# A helical minibinder against a SUF Fe-S cluster assembly protein

The target was a SUF system Fe-S cluster assembly protein from Gammaproteobacteria, possibly a single domain of it.

Target sequence: MSRLVEVVKSLLPGQGKRRAPSRDQLIEALRTVHDPEIPVNIYDLGLIYRLEVDDQGRVEIDMTLTAPACPVAGTLPHEVGRVIDAVPGVEDAVIHLVWSPPWSKERMSEEAQMKLGLL

Starting binder: NKRFDEIDEIYRQSELVYKLAMEADFSKSQKKQIRKYYKKIEKIYKKYLKFKKRYEKNKKISRREMEIFSAKAIYEMFRYRKRMTRLVLRFVQ

A model of the two together, with the target as the first chain:
Amino acid sequence: MSRLVEVVKSLLPGQGKRRAPSRDQLIEALRTVHDPEIPVNIYDLGLIYRLEVDDQGRVEIDMTLTAPACPVAGTLPHEVGRVIDAVPGVEDAVIHLVWSPPWSKERMSEEAQMKLGLL
Amino acid sequence: NKRFDEIDEIYRQSELVYKLAMEADFSKSQKKQIRKYYKKIEKIYKKYLKFKKRYEKNKKISRREMEIFSAKAIYEMFRYRKRMTRLVLRFVQ
């Protein structure tokens, strides 16, 4: 019993509180995920179309990719899901890959556009 | 490969939690709930081992296909381990 409790607690640091994460915590986690083609994190790229969290820590994300034939279409949504699901207080994370509206470079933050020389 | 190591570690931790939970003084119903999550993790891991073996033998599984499979396996196994572990923590309280 005590060894089981030690192992379980080691795998769930801070998870016993069931407090929902803030939107800012989720945004910061998204900023750790980068597009492999464009040297900008996916949040500042404007790839996140919807980000919602309820008071139980259930997170829903609508995201897109820079192109429909993007090479990372099969891996990036799963990486987002893992990163978000690891945030303390997240109960569950569902990631929807969406294509409407199509992404365009104007969706990048102004800072990201300036960094890439687009402004 | 970091993804391969991560998958193996998630499974090892899941197996440890599962074995200790089955030795614990939990009800049949509680053990059944824990076992449901563990069986999902085990199914993903068994598929991963078969897929990885084919990949390593140059059996027409591309590097991209292996990357996609591994990313999905990590996400799903991590989610199920998290749910199983939370359930066990609830039962010991």

The site comprised the target's largely hydrophobic N-terminal helix (L4, V8, L11), a more polar helix (T75, H78, R82, D85) and an acidic stretch (E91, D92). The binder approached it mainly through helices 1 and 3.

All structures and binding effects here were model predictions, and experiments might disagree. Each design was made from the best so far, called the template, and compared with it.

## L16->F/R79->Q/R86->W

With L16->F/R79->Q/R86->W, binding was predicted to be far poorer. In the template, binder L16 lay against target V7, while R79 and R86 formed salt bridges with target D92 and E91. The variant could not be placed reliably, leaving the effects of added bulk and lost charge unresolved.

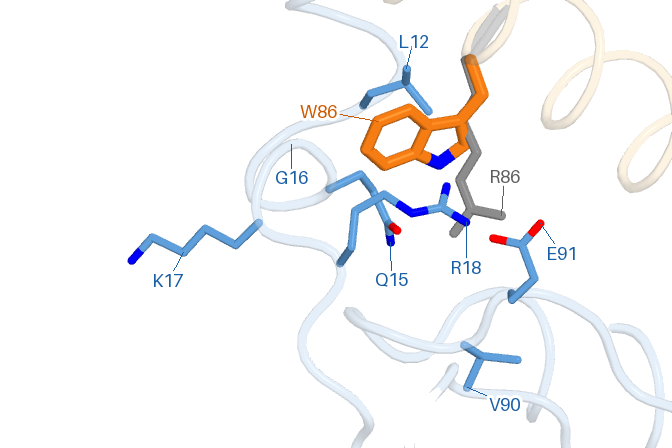
R86->W overlaid on the earlier pose near target L12, V90 and E91, with the old side chain gray, the new orange and the target blue. These views use one predicted model apiece and draw its polar contacts as dashes; the description keeps to bonds found in a majority of the models.

## L16->F/F78->Y/R79->A

Carrying L16->F/F78->Y/R79->A, the modelled complex appeared far less stable, again without a trustworthy pose. Binder F78 had rested on target D85 and A86. Both designs enlarged L16 and removed R79, making these changes suspects, though neither was isolated.

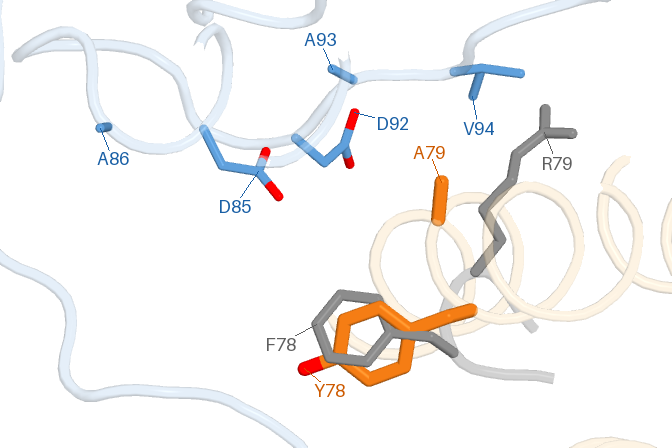
F78->Y and R79->A near target D85, A86 and D92.

## D8->E/R64->Q

Predicted affinity after D8->E/R64->Q turned out higher, and this design became the template. Binder position 8 made no lasting contact either way. In helix 3, R64 had hydrogen-bonded to the backbone of target P71, whereas Q64 packed against P71 and V72. A shorter, neutral side chain may have suited this nonpolar spot, but either replacement could have contributed.

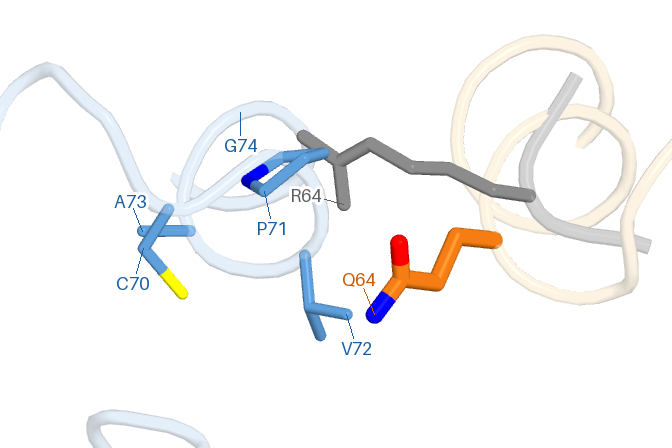
R64->Q beside target P71 and V72.

## A24->V/F26->T/T85->I

The A24->V/F26->T/T85->I variant was judged a worse binder in the prediction. In the binder's loop, V24 settled onto target L4, but T26 lost the hold that phenylalanine had there. I85 kept threonine's partners, target V8, L11 and L12, while binder V88 and V92 lost contacts with the same helix. Hydrophobic packing may have loosened overall.

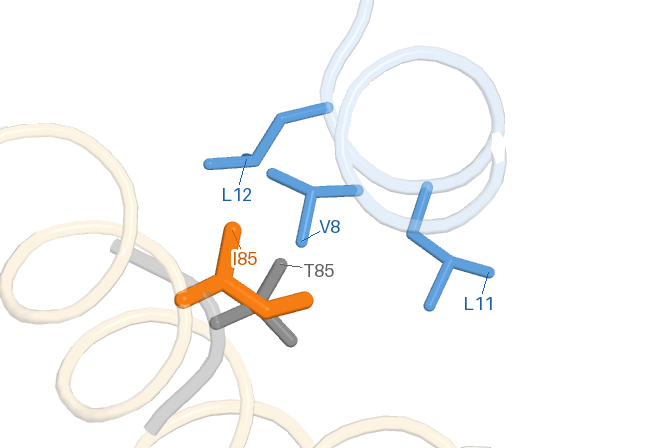
T85->I among target V8, L11 and L12.

## E67->I/R81->M

In this binder, E67->I/R81->M reduced predicted binding. Position 67 only grazed target T75 before and after. R81 had leaned on target L11, a contact methionine did not keep, and binder I74 parted from target R82. Adding hydrophobic residues to helix 3 had brought no new packing.

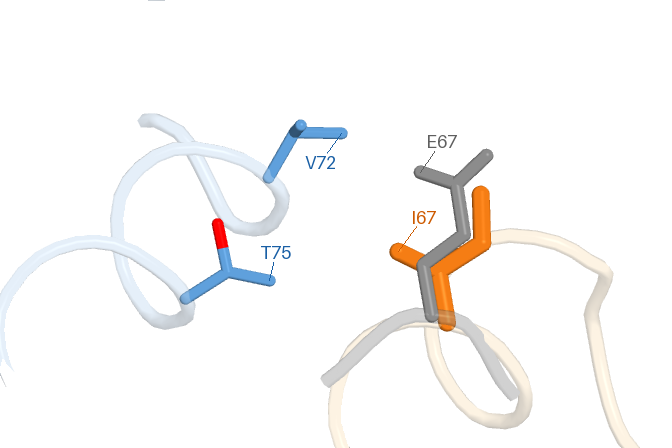
E67->I near target V72 and T75.

## Y75->H

With Y75->H, binding was expected to be far better, and the replacement was carried forward. The helix 3 tyrosine had covered target H78, G81 and R82 and hydrogen-bonded to the A93 backbone. Histidine stayed on H78 and G81 and hydrogen-bonded to H78, while binder L89 gained target Q15. A compact polar ring probably fitted this helical surface more comfortably.

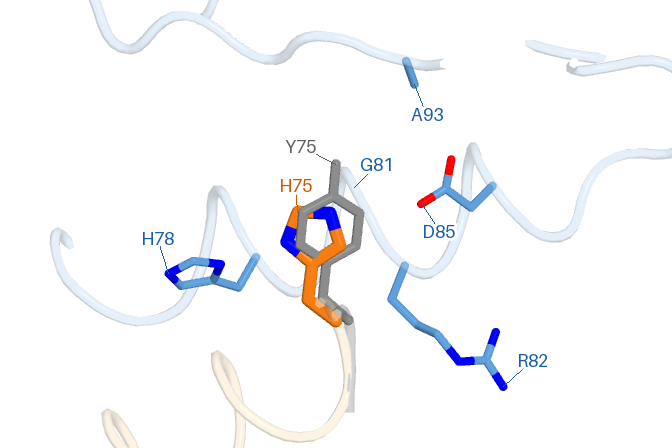
Y75->H among target H78, G81, R82 and A93.

## H75->Y/R86->H

Carrying H75->Y/R86->H, the predicted complex looked far less stable. Tyrosine regained the backbone bond to target A93 but lost target H78. Binder H86 lay on target L12, without arginine's salt bridge to E91 or its backbone bonds to V90 and E91. Undoing the previous gain could explain much of the decline, leaving the share of H86 uncertain.

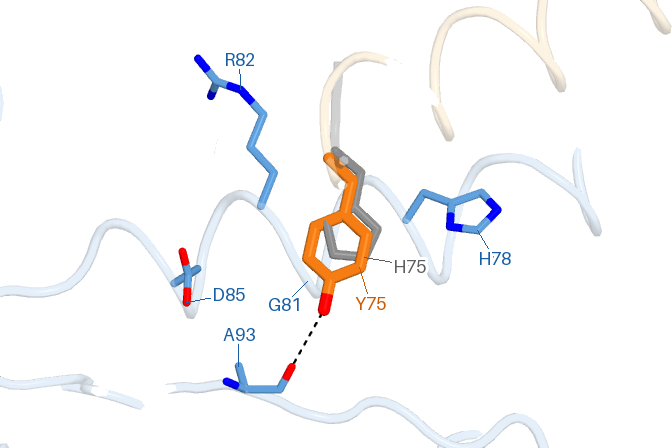
H75->Y among target H78, G81, R82 and A93.

## R3->L

Computed affinity following R3->L was lower. Binder R3, in helix 1, had only brushed target T75 and E79, and leucine made no persistent contact. Such faint contacts explained little, though attraction to the acidic E79 may have mattered.

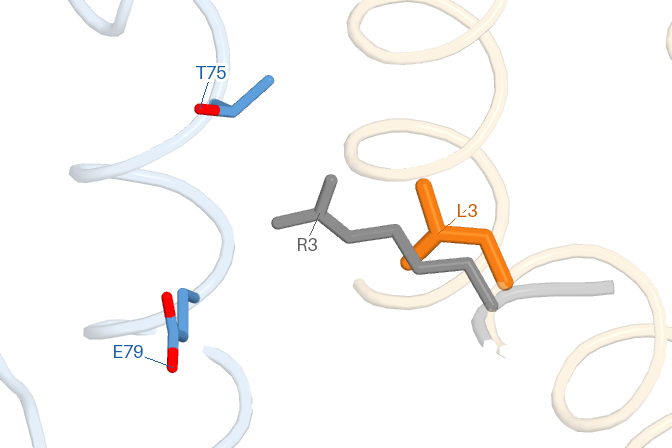
R3->L near target T75 and E79.

## V92->A

The V92->A variant was predicted to bind equivalently. At the binder's C-terminal end, valine had packed against target M1 and V5, which alanine scarcely reached. Binder F26 picked up M1, perhaps compensating.

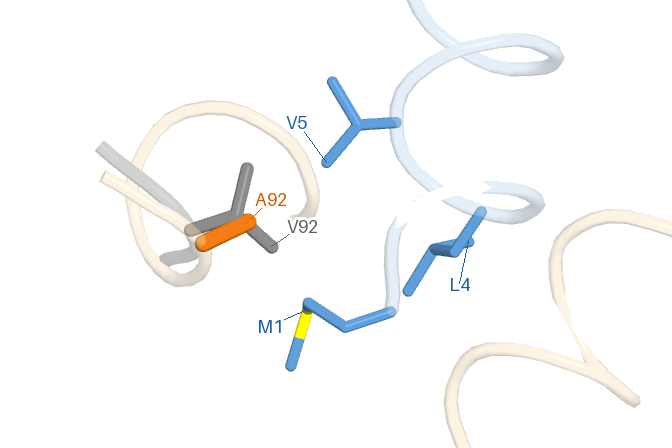
V92->A beside target M1, L4 and V5.

## L89->S

L89->S did not appreciably alter predicted binding. Binder L89, late in helix 3, had spanned target V8, K9, L12 and Q15, whereas serine merely skimmed V8 and L12. That broad contact apparently contributed little on balance.

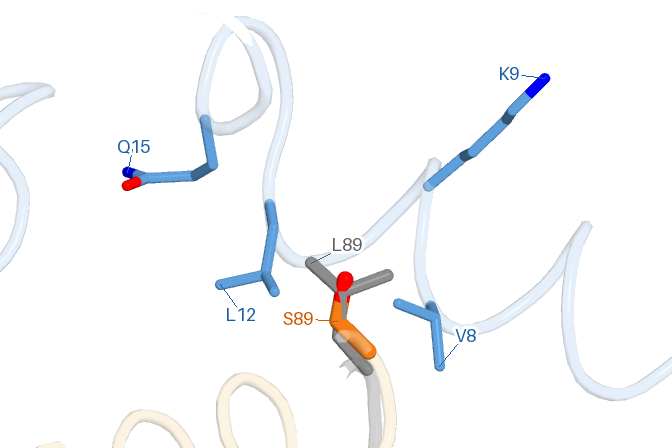
L89->S facing target V8, K9, L12 and Q15.

## F78->Y/L89->F

With F78->Y/L89->F, binding was expected to be comparable. Binder Y78 retained target R82, D85 and A86, and F89 kept leucine's partners, although binder R86 lost its backbone bond to target V90. Both larger side chains seemed to be accommodated without net benefit.

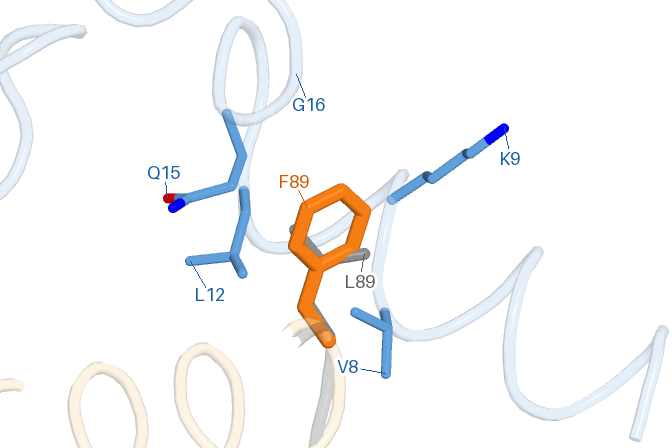
L89->F facing target V8, K9, L12 and Q15.

## L20->I/H75->T

Carrying L20->I/H75->T, the modelled complex appeared far less stable. Binder I20 still met target R3 and L4. Threonine bonded to the backbone of target H78 and touched R82, but gave up the ring's packing on H78 and G81. Binder R86 also lost its backbone bond to target E91. Losing histidine was the likelier cause, although isoleucine could not be excluded.

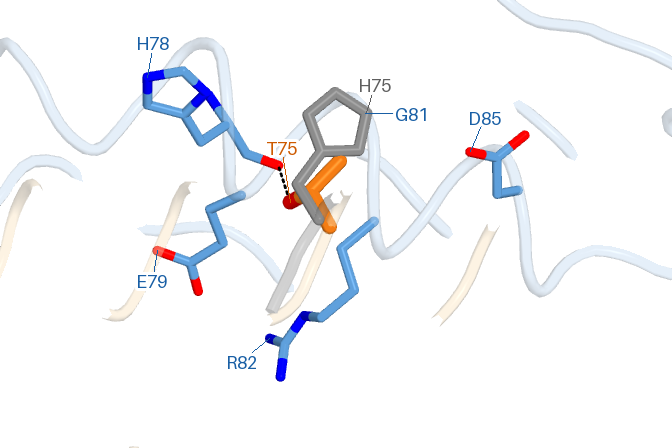
H75->T among target H78, G81 and R82.

## A21->S/F26->S/K82->Y

Predicted affinity after A21->S/F26->S/K82->Y turned out far lower. Binder position 21 remained marginal, and S26 let go of target L4. Binder K82 had formed a salt bridge with target D85 and bonded to the backbones of D85 and V90; tyrosine turned to L12 and Q15 instead. Several neighbouring contacts also vanished. The design had plausibly lost both a hydrophobic and a polar anchor.

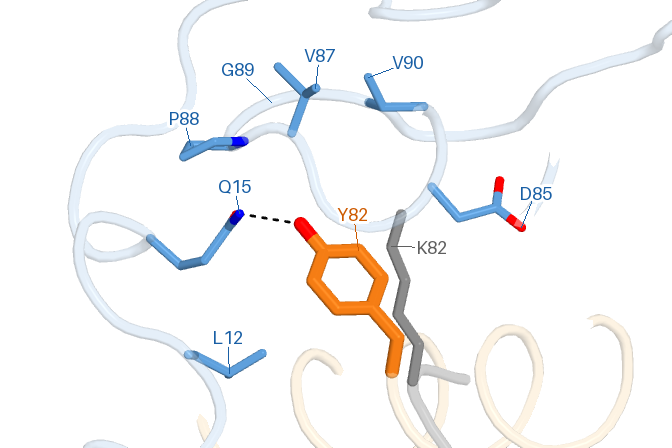
K82->Y among target L12, Q15, D85 and V90.

## Y80->E/T85->L/L89->Y

The Y80->E/T85->L/L89->Y variant was judged better in the prediction and became the template. Binder position 80 stayed off the target. L85 presented a wholly nonpolar side chain to target V8, L11 and L12, while Y89 covered V8, K9 and Q15. Binder H75 switched its hydrogen bond from target H78 to D85. Leucine may have filled the hydrophobic patch better, but no replacement was tested separately.

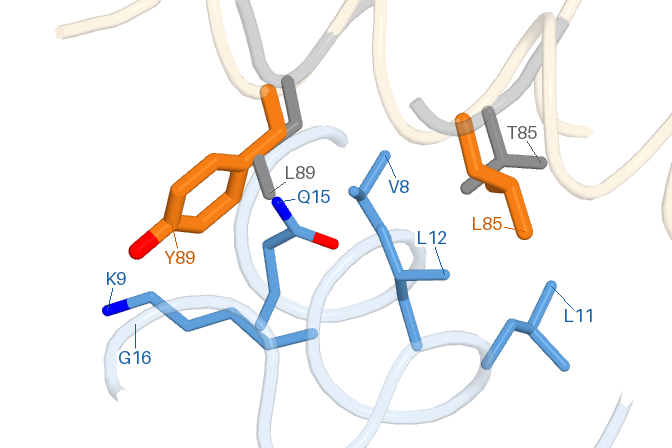
L89->Y and T85->L against target V8, K9, L11, L12 and Q15.

## I74->N/L87->A

I74->N/L87->A left predicted binding essentially unchanged, so the template stood. Binder N74 exchanged packing on target R82 for a hydrogen bond, and position 87 remained out of contact. Elsewhere, binder Q64 and H75 gained hydrogen bonds while R3 lost its salt bridge to target E79, changes that may have balanced.

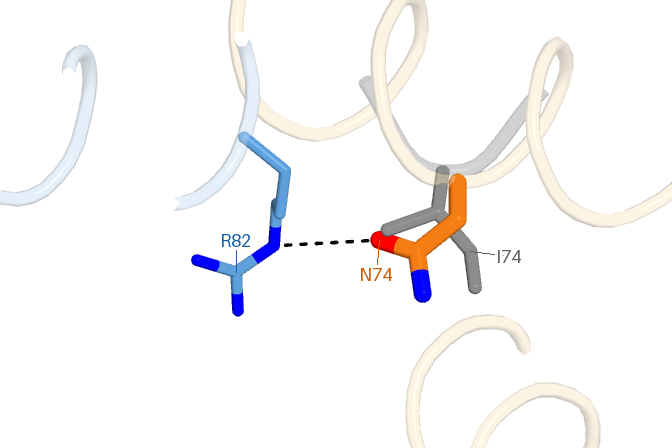
I74->N beside target R82.

## R3->Q/L85->N

With R3->Q/L85->N, binding was predicted to be poorer. Binder Q3 lost arginine's packing on target T75 and salt bridge to E79. N85 kept only target L12, releasing V8 and L11. Both probably cost something, since removing R3 had hurt before and an amide is a poor partner for aliphatic side chains.

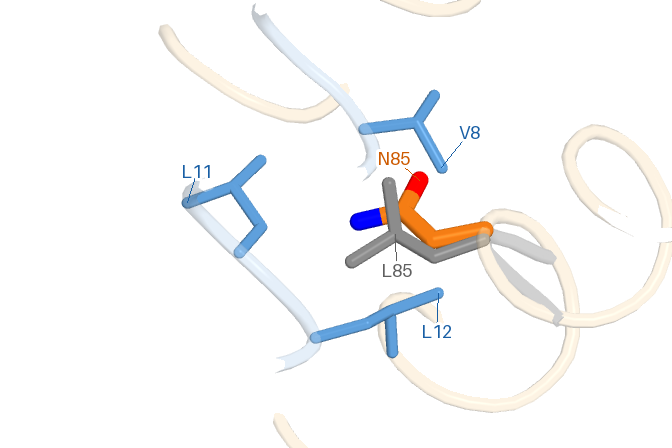
L85->N facing target V8, L11 and L12.

## I74->N/V92->T

Carrying I74->N/V92->T, the modelled complex appeared about as stable as the template. Binder N74 again hydrogen-bonded to target R82, which offers both a nonpolar stem and a polar tip. Threonine, shaped much like valine, preserved the contacts with target M1 and V5.

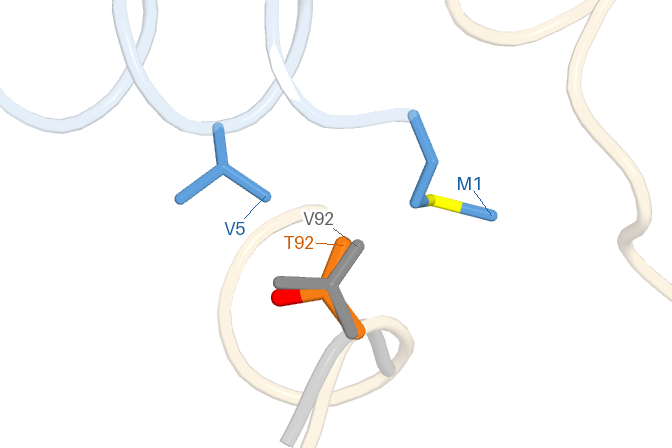
V92->T beside target M1 and V5.

## R86->Y

Computed affinity following R86->Y was about the same. The binder gave up its salt bridge to target E91 and backbone bonds to V90 and E91. Tyrosine instead lay against target L12 and G16, and binder K82 gained target P13. New packing apparently offset the lost polar network.

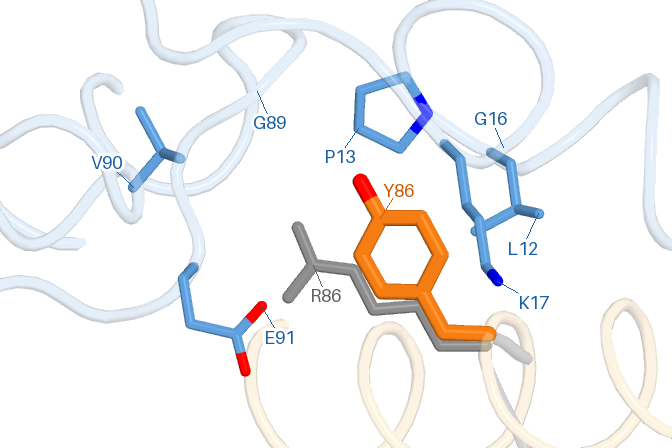
R86->Y among target L12, G16, V90 and E91.

## The best design and what the target favored

The best design carried D8->E/R64->Q/Y75->H/Y80->E/T85->L/L89->Y. It was predicted to bind far better than the starting binder, with a confidently modelled interface.

Final binder: NKRFDEIEEIYRQSELVYKLAMEADFSKSQKKQIRKYYKKIEKIYKKYLKFKKRYEKNKKISRQEMEIFSAKAIHEMFRERKRMLRLVYRFVQ

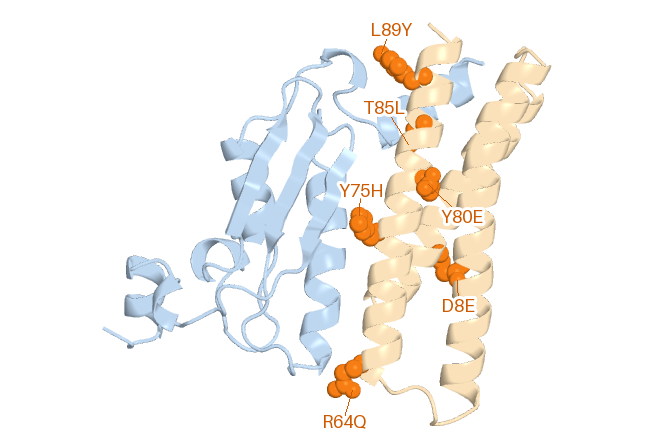
The final complex, with the target pale blue, the binder pale orange and side chains that differ from the start as orange spheres.

The predictions most clearly favored histidine at binder position 75, against target H78 and G81, over tyrosine and probably threonine. They also favored arginine at binder position 3, near target E79.

Combined replacements gave more tentative guidance. The target's N-terminal helix appeared to want nonpolar partners, with binder F26 on L4 and L85 on V8, L11 and L12. Its other helix appeared to suit binder Q64 beside P71 and K82 beside D85.

Other binder positions were permissive: 74 accepted isoleucine or asparagine, 86 arginine or tyrosine, 89 small or aromatic residues, and 92 valine, alanine or threonine.

The predictions argued against designs that put small polar residues at binder position 26, asparagine at 85 or tyrosine at 82, and against enlarging L16 while removing R79.